# Fitting two helices to the strands of ribosomal protein bL21

A site built largely from β-strands poses a mixed chemical problem. Greasy side chains lie beside charges and backbone groups, so a binder has to cover the former without leaving the latter short of polar partners. Our target, the bacterial large ribosomal subunit protein bL21, offers such a surface to a 90-residue minibinder.

Every structure and outcome here is computed, and none rests on a binding measurement.

Target sequence: MRAVVTVKGMQFTVEPNDIIDVPYDRKLTEGETVTLDNVLLLEKDDKTIVGEPTVKGARVIAAVKGTIRGEKVIAFKKKRRTGYKRKIGHRQSYSRLEIIEIKG

Starting binder: RRRAIRAFLRVLLASQRMFEQQAEQYEERLEELERRRRRGRGRRRRRRRRREEEEIEEIREMIENMERQLRKFERLAEKAIRILLRMMRS

Backbone model:
Amino acid sequence: MRAVVTVKGMQFTVEPNDIIDVPYDRKLTEGETVTLDNVLLLEKDDKTIVGEPTVKGARVIAAVKGTIRGEKVIAFKKKRRTGYKRKIGHRQSYSRLEIIEIKG
Amino acid sequence: RRRAIRAFLRVLLASQRMFEQQAEQYEERLEELERRRRRGRGRRRRRRRRREEEEIEEIREMIENMERQLRKFERLAEKAIRILLRMMRS
């Protein structure tokens, strides 16, 4: 069973036991479970159910594994440089989720 | 249902582009960090070297997760295209 979910504007394809890194959410607490209910597609028994825009009744249960302080996402600033360009960093944090179950 | 599948295909293709771009950015950062580690700046504090190594590991894991997502989106996009083509034959 497979699903596509939207989390904070990003889409993820998930199957049970997958690990995904979603945009950081303070409310996601390590050791707890969460329900992702913005399901755009559900694949079940070789049938594909496409949401309009979401698949009603579908949801994904995930365990919060922790917070990842990702690396600075670098955007170049146009400044005088001696021979190379350097991207300017903006730190992104992520919440790591383990997919437990897909219901729907 | 043809319209819903087309709209979903657009989402899949946009998601592929996003993950491709993110993975490339983090791959560049990983190469930079690995180059700095290999040069071995022996004057760095032990705590700072450990933090860099932890950062390298985290970035590798993030890249792996992004690439896994990209492969899954590619397969779903191919499936959606086949479904649309089959529906157009009717």

A script picks edits to the binder, and each mutant is compared with its parent, the best design so far.

## Gly40Leu, Glu58Asp and Glu61Gln

Loop residue Gly40 has no lasting contact. In helix 2, Glu58 grazes the target's Ile68 and Arg69, and Glu61 forms a salt bridge with target Arg96.

These edits leave an equally good predicted binder, so the parent stays. Leu40 and Asp58 find no partner, while Gln61 still rests against Arg96, suggesting that the bridge is dispensable.

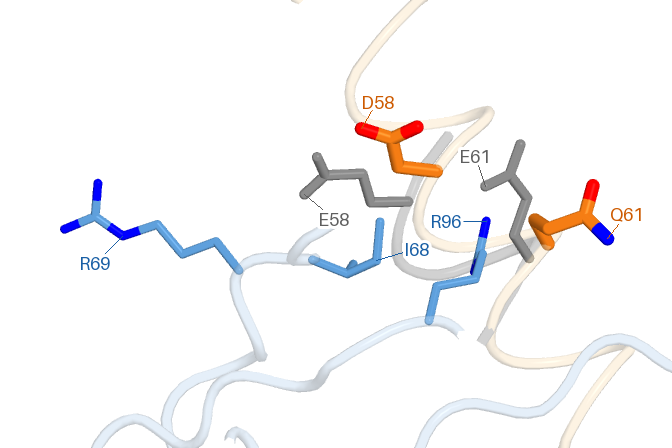
Glu58Asp and Glu61Gln near target Ile68, Arg69 and Arg96, with old side chains gray, new ones orange and target residues blue. These views use one predicted model apiece and draw its polar contacts as dashes; the text follows the consensus of the predictions, so the two can differ.

## Ser15Asn, Arg29Ala and Ile59Met

In helix 1, Ser15 hydrogen-bonds to target Gln11 and Arg29 leans on target Glu71. Ile59 is free of the target.

The predicted verdict on binding is no change. Asn15 bonds to Gln11's backbone, apparently an adequate polar substitute, while Ala29 and Met59 make no lasting contact. The parent is kept.

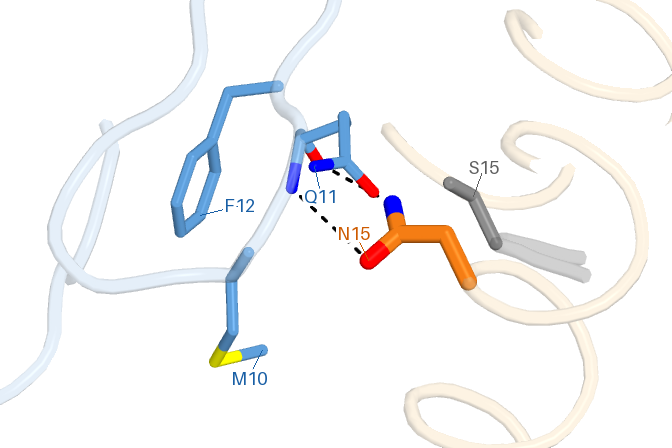
Ser15Asn beside target Met10, Gln11 and Phe12.

## Arg1Tyr, Asn65Asp and Gln69Phe

Arg1 has no steady partner. In helix 2, Asn65 hydrogen-bonds to target Asp21, and Gln69 lies against target Phe12 and Thr13, bonding to the latter's backbone.

Next to the parent, this mutant is predicted to bind far worse, and it cannot be placed reliably. Asp65 might repel Asp21, and a phenylalanine side chain cannot make Gln69's hydrogen bond; either could contribute.

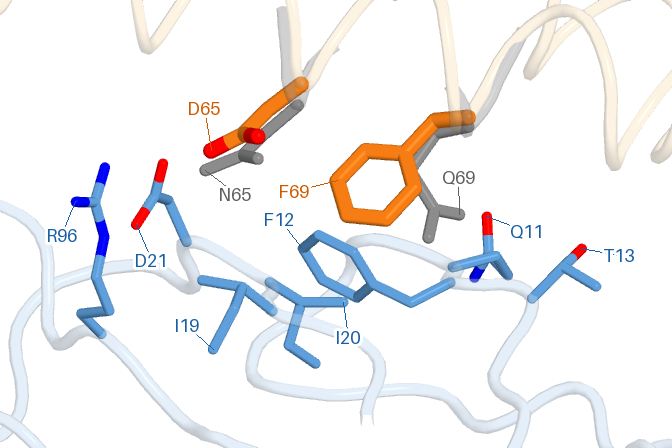
Gln69Phe and Asn65Asp laid onto the parent's pose, near target Phe12, Thr13 and Asp21.

## Glu28Tyr, Glu58Trp and Leu76Glu

Glu28 is unengaged, Glu58 skims target Ile68 and Arg69, and Leu76, in helix 2, touches target Arg2 and Thr13.

Predicted binding stays put, and so does the parent. Tyr28 brushes target Ile74 and Phe76, and Trp58 settles against Ile68. Glu76 pairs with Arg2 but also approaches target Glu43, so attraction and repulsion may cancel.

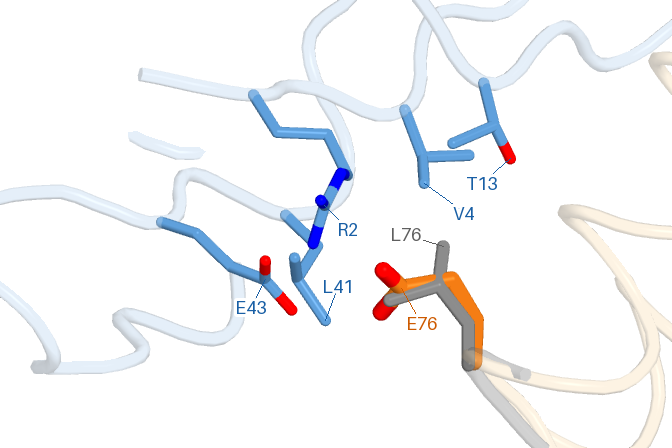
Leu76Glu among target Arg2, Thr13 and Glu43.

## Gln69Glu and Leu76Val

Both original residues contact target Thr13, Gln69 through a backbone hydrogen bond.

With these edits, modelled binding comes out far weaker, with no dependable placement. Glutamate keeps glutamine's shape but swaps its donor group for a negative charge, plausibly a poor match for this strand. The shorter Val76 may share the blame.

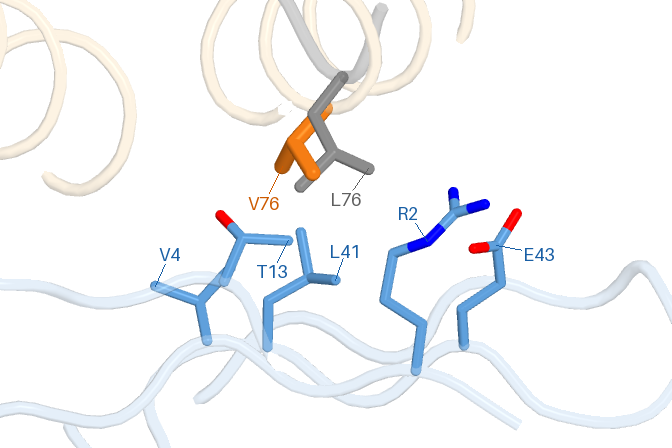
Leu76Val with target Arg2, Thr13 and Leu41.

## Phe8Met, Val11Glu and Arg29Lys

In helix 1, Phe8 covers the target's hydrophobic Val4, Leu40, Leu41 and Val50. Val11 touches target Gln11, and Arg29 touches target Glu71.

If these edits are made, binding is expected to be poorer. Glu11 hydrogen-bonds to Gln11 and Lys29 to the backbone of target Lys72, but Met8 reaches only Leu41. Lost hydrophobic coverage probably outweighs the new bonds.

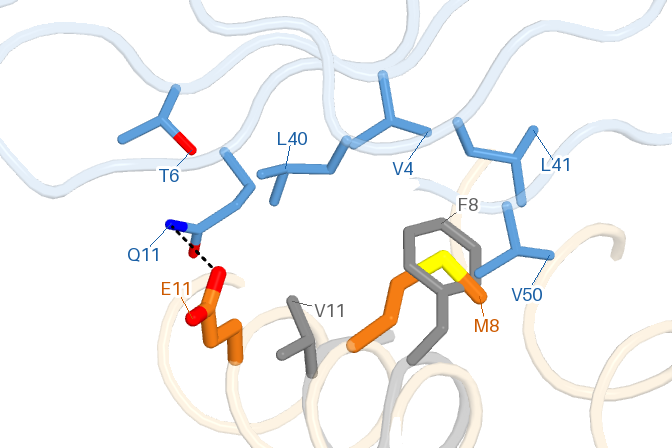
Phe8Met and Val11Glu near target Val4, Gln11, Leu40, Leu41 and Val50.

## Gln69His and Lys72Leu

Gln69 bonds to the backbone of target Thr13. A helical turn away, Lys72 touches Thr13 and forms salt bridges with target Glu15 and Asp18.

The pair leaves a much weaker predicted binder whose position is uncertain. Leucine cannot make those bridges, and histidine may lack glutamine's geometry. Every Gln69 replacement has fared badly, though never as a lone edit.

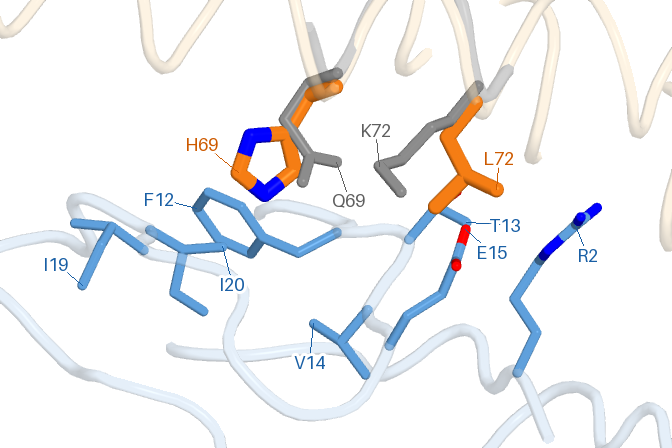
Gln69His and Lys72Leu laid onto the parent's pose, near target Phe12, Thr13 and Glu15.

## Arg1Met and Lys79Tyr

Arg1 lacks a partner, whereas Lys79, in helix 2, pairs with target Glu43 and hydrogen-bonds to target Thr48.

The computed call is weakened binding. Met1 remains unengaged, and Tyr79 keeps the bond to Thr48 but loses the salt bridge, making the missing charge the likelier cause.

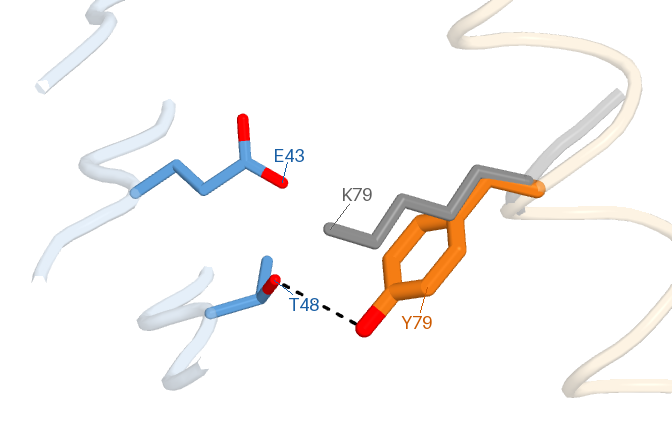
Lys79Tyr beside target Glu43 and Thr48.

## Gln25Asn, Tyr26Arg and Asn65Leu

In helix 1, Gln25 is free and Tyr26 only skims the target around Glu71 and Tyr94. Asn65 bonds to target Asp21.

Set against the parent, this mutant is predicted to bind equally well and is not adopted. Asn25 grazes Glu71, while Arg26 pairs with it and bonds to Tyr94. Leu65 trades its hydrogen bond for contact with target Ile19, so gains and losses may balance.

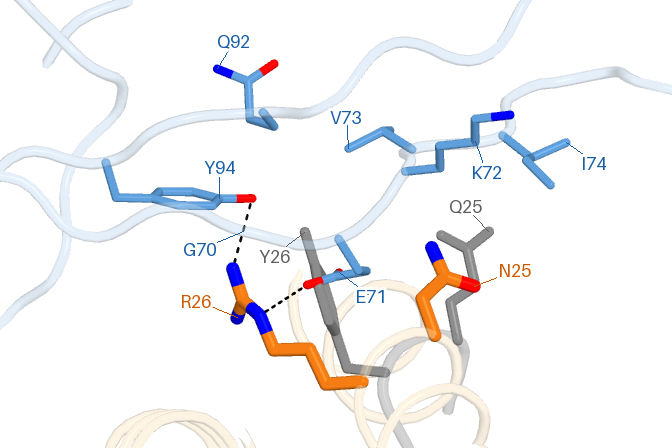
Tyr26Arg and Gln25Asn near target Glu71, Gln92 and Tyr94.

## Glu58Asp and Lys72Arg

Glu58 lightly touches target Ile68 and Arg69, and Lys72 bridges target Glu15 and Asp18.

Predicted binding goes up sharply, and this mutant becomes the parent. Asp58 merely grazes Ile68. Arg72 keeps the salt bridges and lies against Glu15 as well as target Thr13, which gains contacts from the binder's Gln69 and Phe73.

Arginine's broad, flat guanidinium group may suit these neighboring acids better than lysine's compact tip. Asp58 appeared earlier in a neutral mutant, which points toward Arg72 without isolating it.

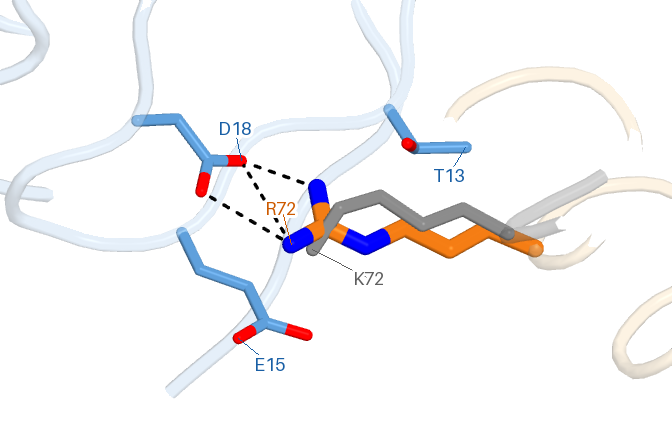
Lys72Arg with target Thr13, Glu15 and Asp18.

## Phe8Leu, Met62Leu and Arg68Ile

Phe8 covers the patch around target Leu40. In helix 2, Met62 rests on target Ile68 and Tyr94, and Arg68 bonds to the backbone of target Ile19.

With this trio, computed binding comes out far weaker, and no trustworthy arrangement emerges. All the new residues are hydrophobic, but leucine lacks phenylalanine's breadth and methionine's reach, and isoleucine cannot make Arg68's bond. Any of these could matter.

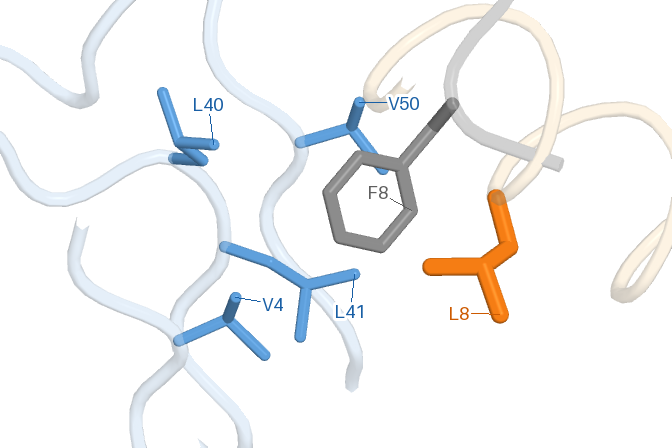
Phe8Leu against target Val4, Leu40, Leu41 and Val50.

## Met18Ile, Arg29Gln and Met62Lys

Met18, in helix 1, touches target Met10. Arg29 is now unengaged, and Met62 lies against target Ile68 and Tyr94.

Making these edits is expected to give far poorer binding. Ile18 only brushes Met10, and Gln29 meets target Glu71. Lys62 bonds to the backbone of target Arg69 and gives up methionine's packing, while the binder's Asn65 and Arg68 lose their hydrogen bonds. A charged tip seems ill suited to this spot.

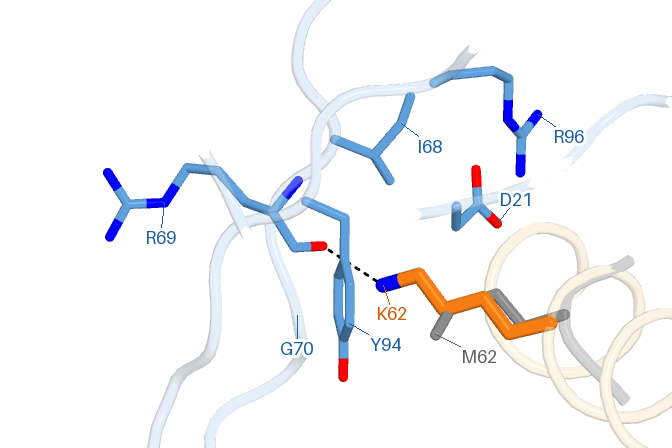
Met62Lys near target Ile68, Arg69 and Tyr94.

## Tyr26Val, Met62His and Leu76Lys

In this parent, Tyr26 hydrogen-bonds to target Tyr94, which Met62 also touches. Leu76 skims target Val4, Thr13 and Glu43.

The edits leave a far weaker predicted binder with no reliable docking. Val26 cannot make tyrosine's bond, and the rigid, polar His62 is probably a poor stand-in for methionine. Lys76's role is unclear.

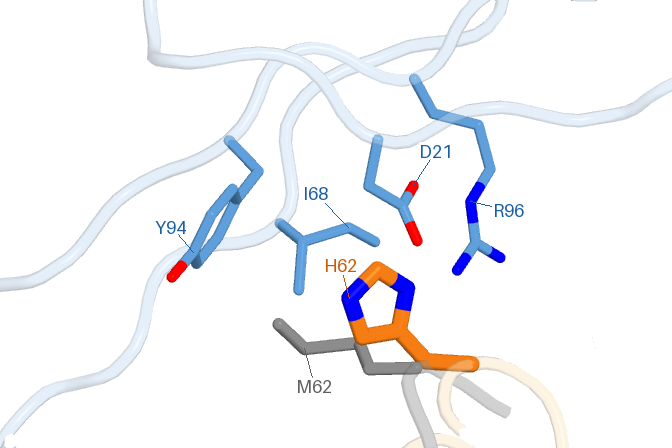
Met62His laid onto the parent's pose, near target Asp21, Ile68, Tyr94 and Arg96.

## Phe19Leu and Met62Ala

Phe19, in helix 1, meets target Phe12, while Met62 spans target Ile68 and Tyr94.

The prediction is greatly weakened binding. Leu19 just grazes target Met10, and Ala62 grazes target Asp21 and Arg96, so both shorter side chains lose their hydrophobic partners. Every Met62 replacement has fared badly, which suggests that a long, flexible, nonpolar chain fits best, although other edits always came along.

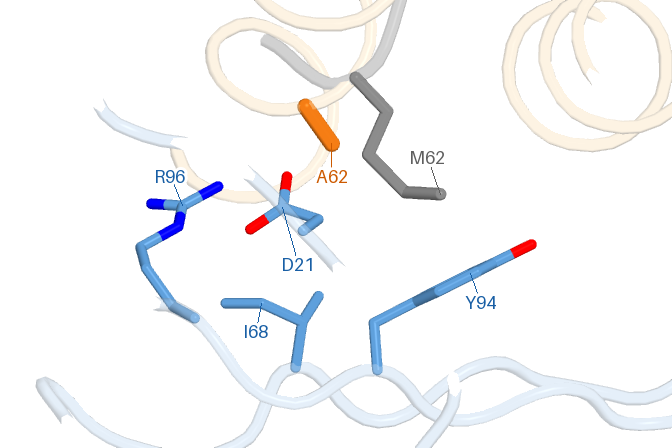
Met62Ala among target Asp21, Ile68, Tyr94 and Arg96.

## Gln25Ile, Tyr26Gln and Glu55Trp

Gln25 and helix 2's Glu55 have no lasting contacts, and Tyr26 bonds to target Tyr94.

Next to the parent, this mutant is predicted to bind better, and it takes over. Ile25 and Gln26 brush target Gly89, and Trp55 lays its ring against target Glu71. The binder shifts: its Gln22 now bonds to Tyr94, Asp58 makes a backbone hydrogen bond with target Arg96, and Met62 reaches target Asp21. The gain may come from this reseating as a whole.

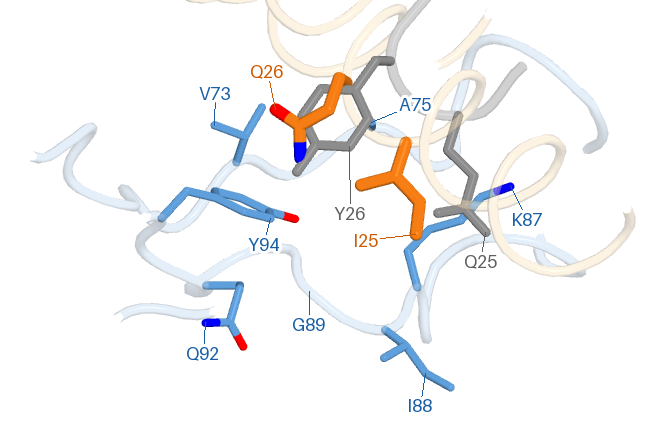
Tyr26Gln and Gln25Ile near target Gly89, Gln92 and Tyr94.

## Leu12Val, Gln16Ile and Glu61Ile

Leu12 and Gln16, in helix 1, have no steady target partners. Glu61 lies against target Arg96 and forms a salt bridge with it.

Predicted binding goes up, and all the edits are kept. Val12 and Ile16 stay clear of the target, while Ile61 still rests on Arg96. As with Gln61, the bridge looks expendable, but the contacts do not explain the gain.

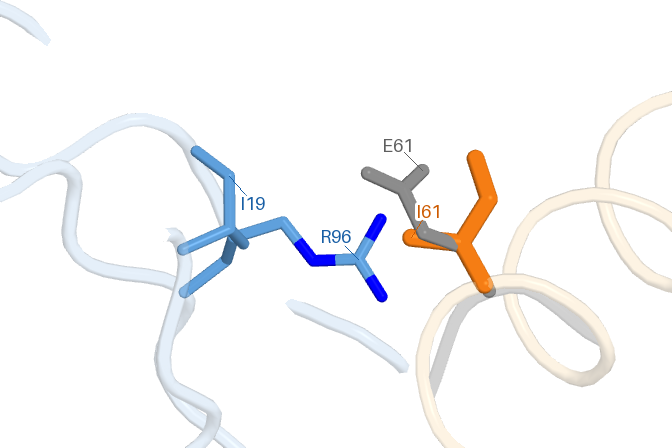
Glu61Ile beside target Ile19 and Arg96.

## What this target wants

That last mutant is the best overall, with a confidently modelled interface and far better predicted binding than the start. It carries Leu12Val, Gln16Ile, Gln25Ile, Tyr26Gln, Glu55Trp, Glu58Asp, Glu61Ile and Lys72Arg.

Final binder: RRRAIRAFLRVVLASIRMFEQQAEIQEERLEELERRRRRGRGRRRRRRRRREEEWIEDIRIMIENMERQLRRFERLAEKAIRILLRMMRS

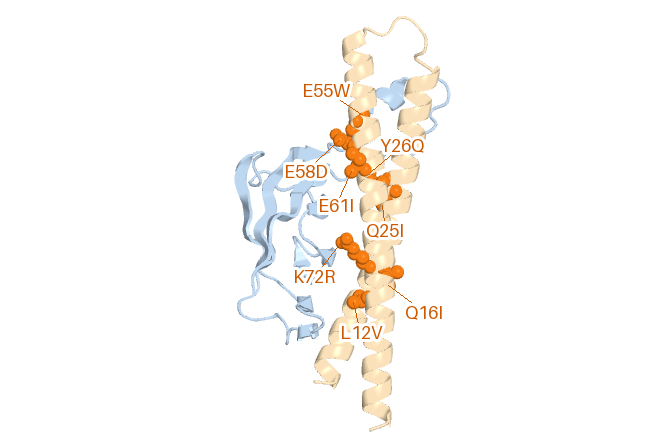
The final complex, with the target pale blue, the binder pale orange and side chains that differ from the start as orange spheres.

The predictions favor well-fitted hydrophobic anchors: the binder's Phe8 over target Val4, Leu40, Leu41 and Val50, and its Met62 against target Ile68 and Tyr94. The binder's Met18, Phe19 and Phe73 cover the stretch from target Met10 to Thr13.

Among polar contacts, they favor a neutral amide, Gln69, bonding to target Thr13, and positive charges facing the target's acids: Arg72 at Glu15 and Asp18, and Lys79 at Glu43. In the final model, the binder's Trp55 lies against target Glu71, Gln22 and Gln26 bond to target Tyr94, and Asp58 pairs with target Arg96, beside a nonpolar Ile61.

Because edits came in groups, these preferences are inferences. The predictions argue against shrinking the hydrophobic anchors or making them polar, replacing Gln69, and removing the positive charge at binder position 72 or 79.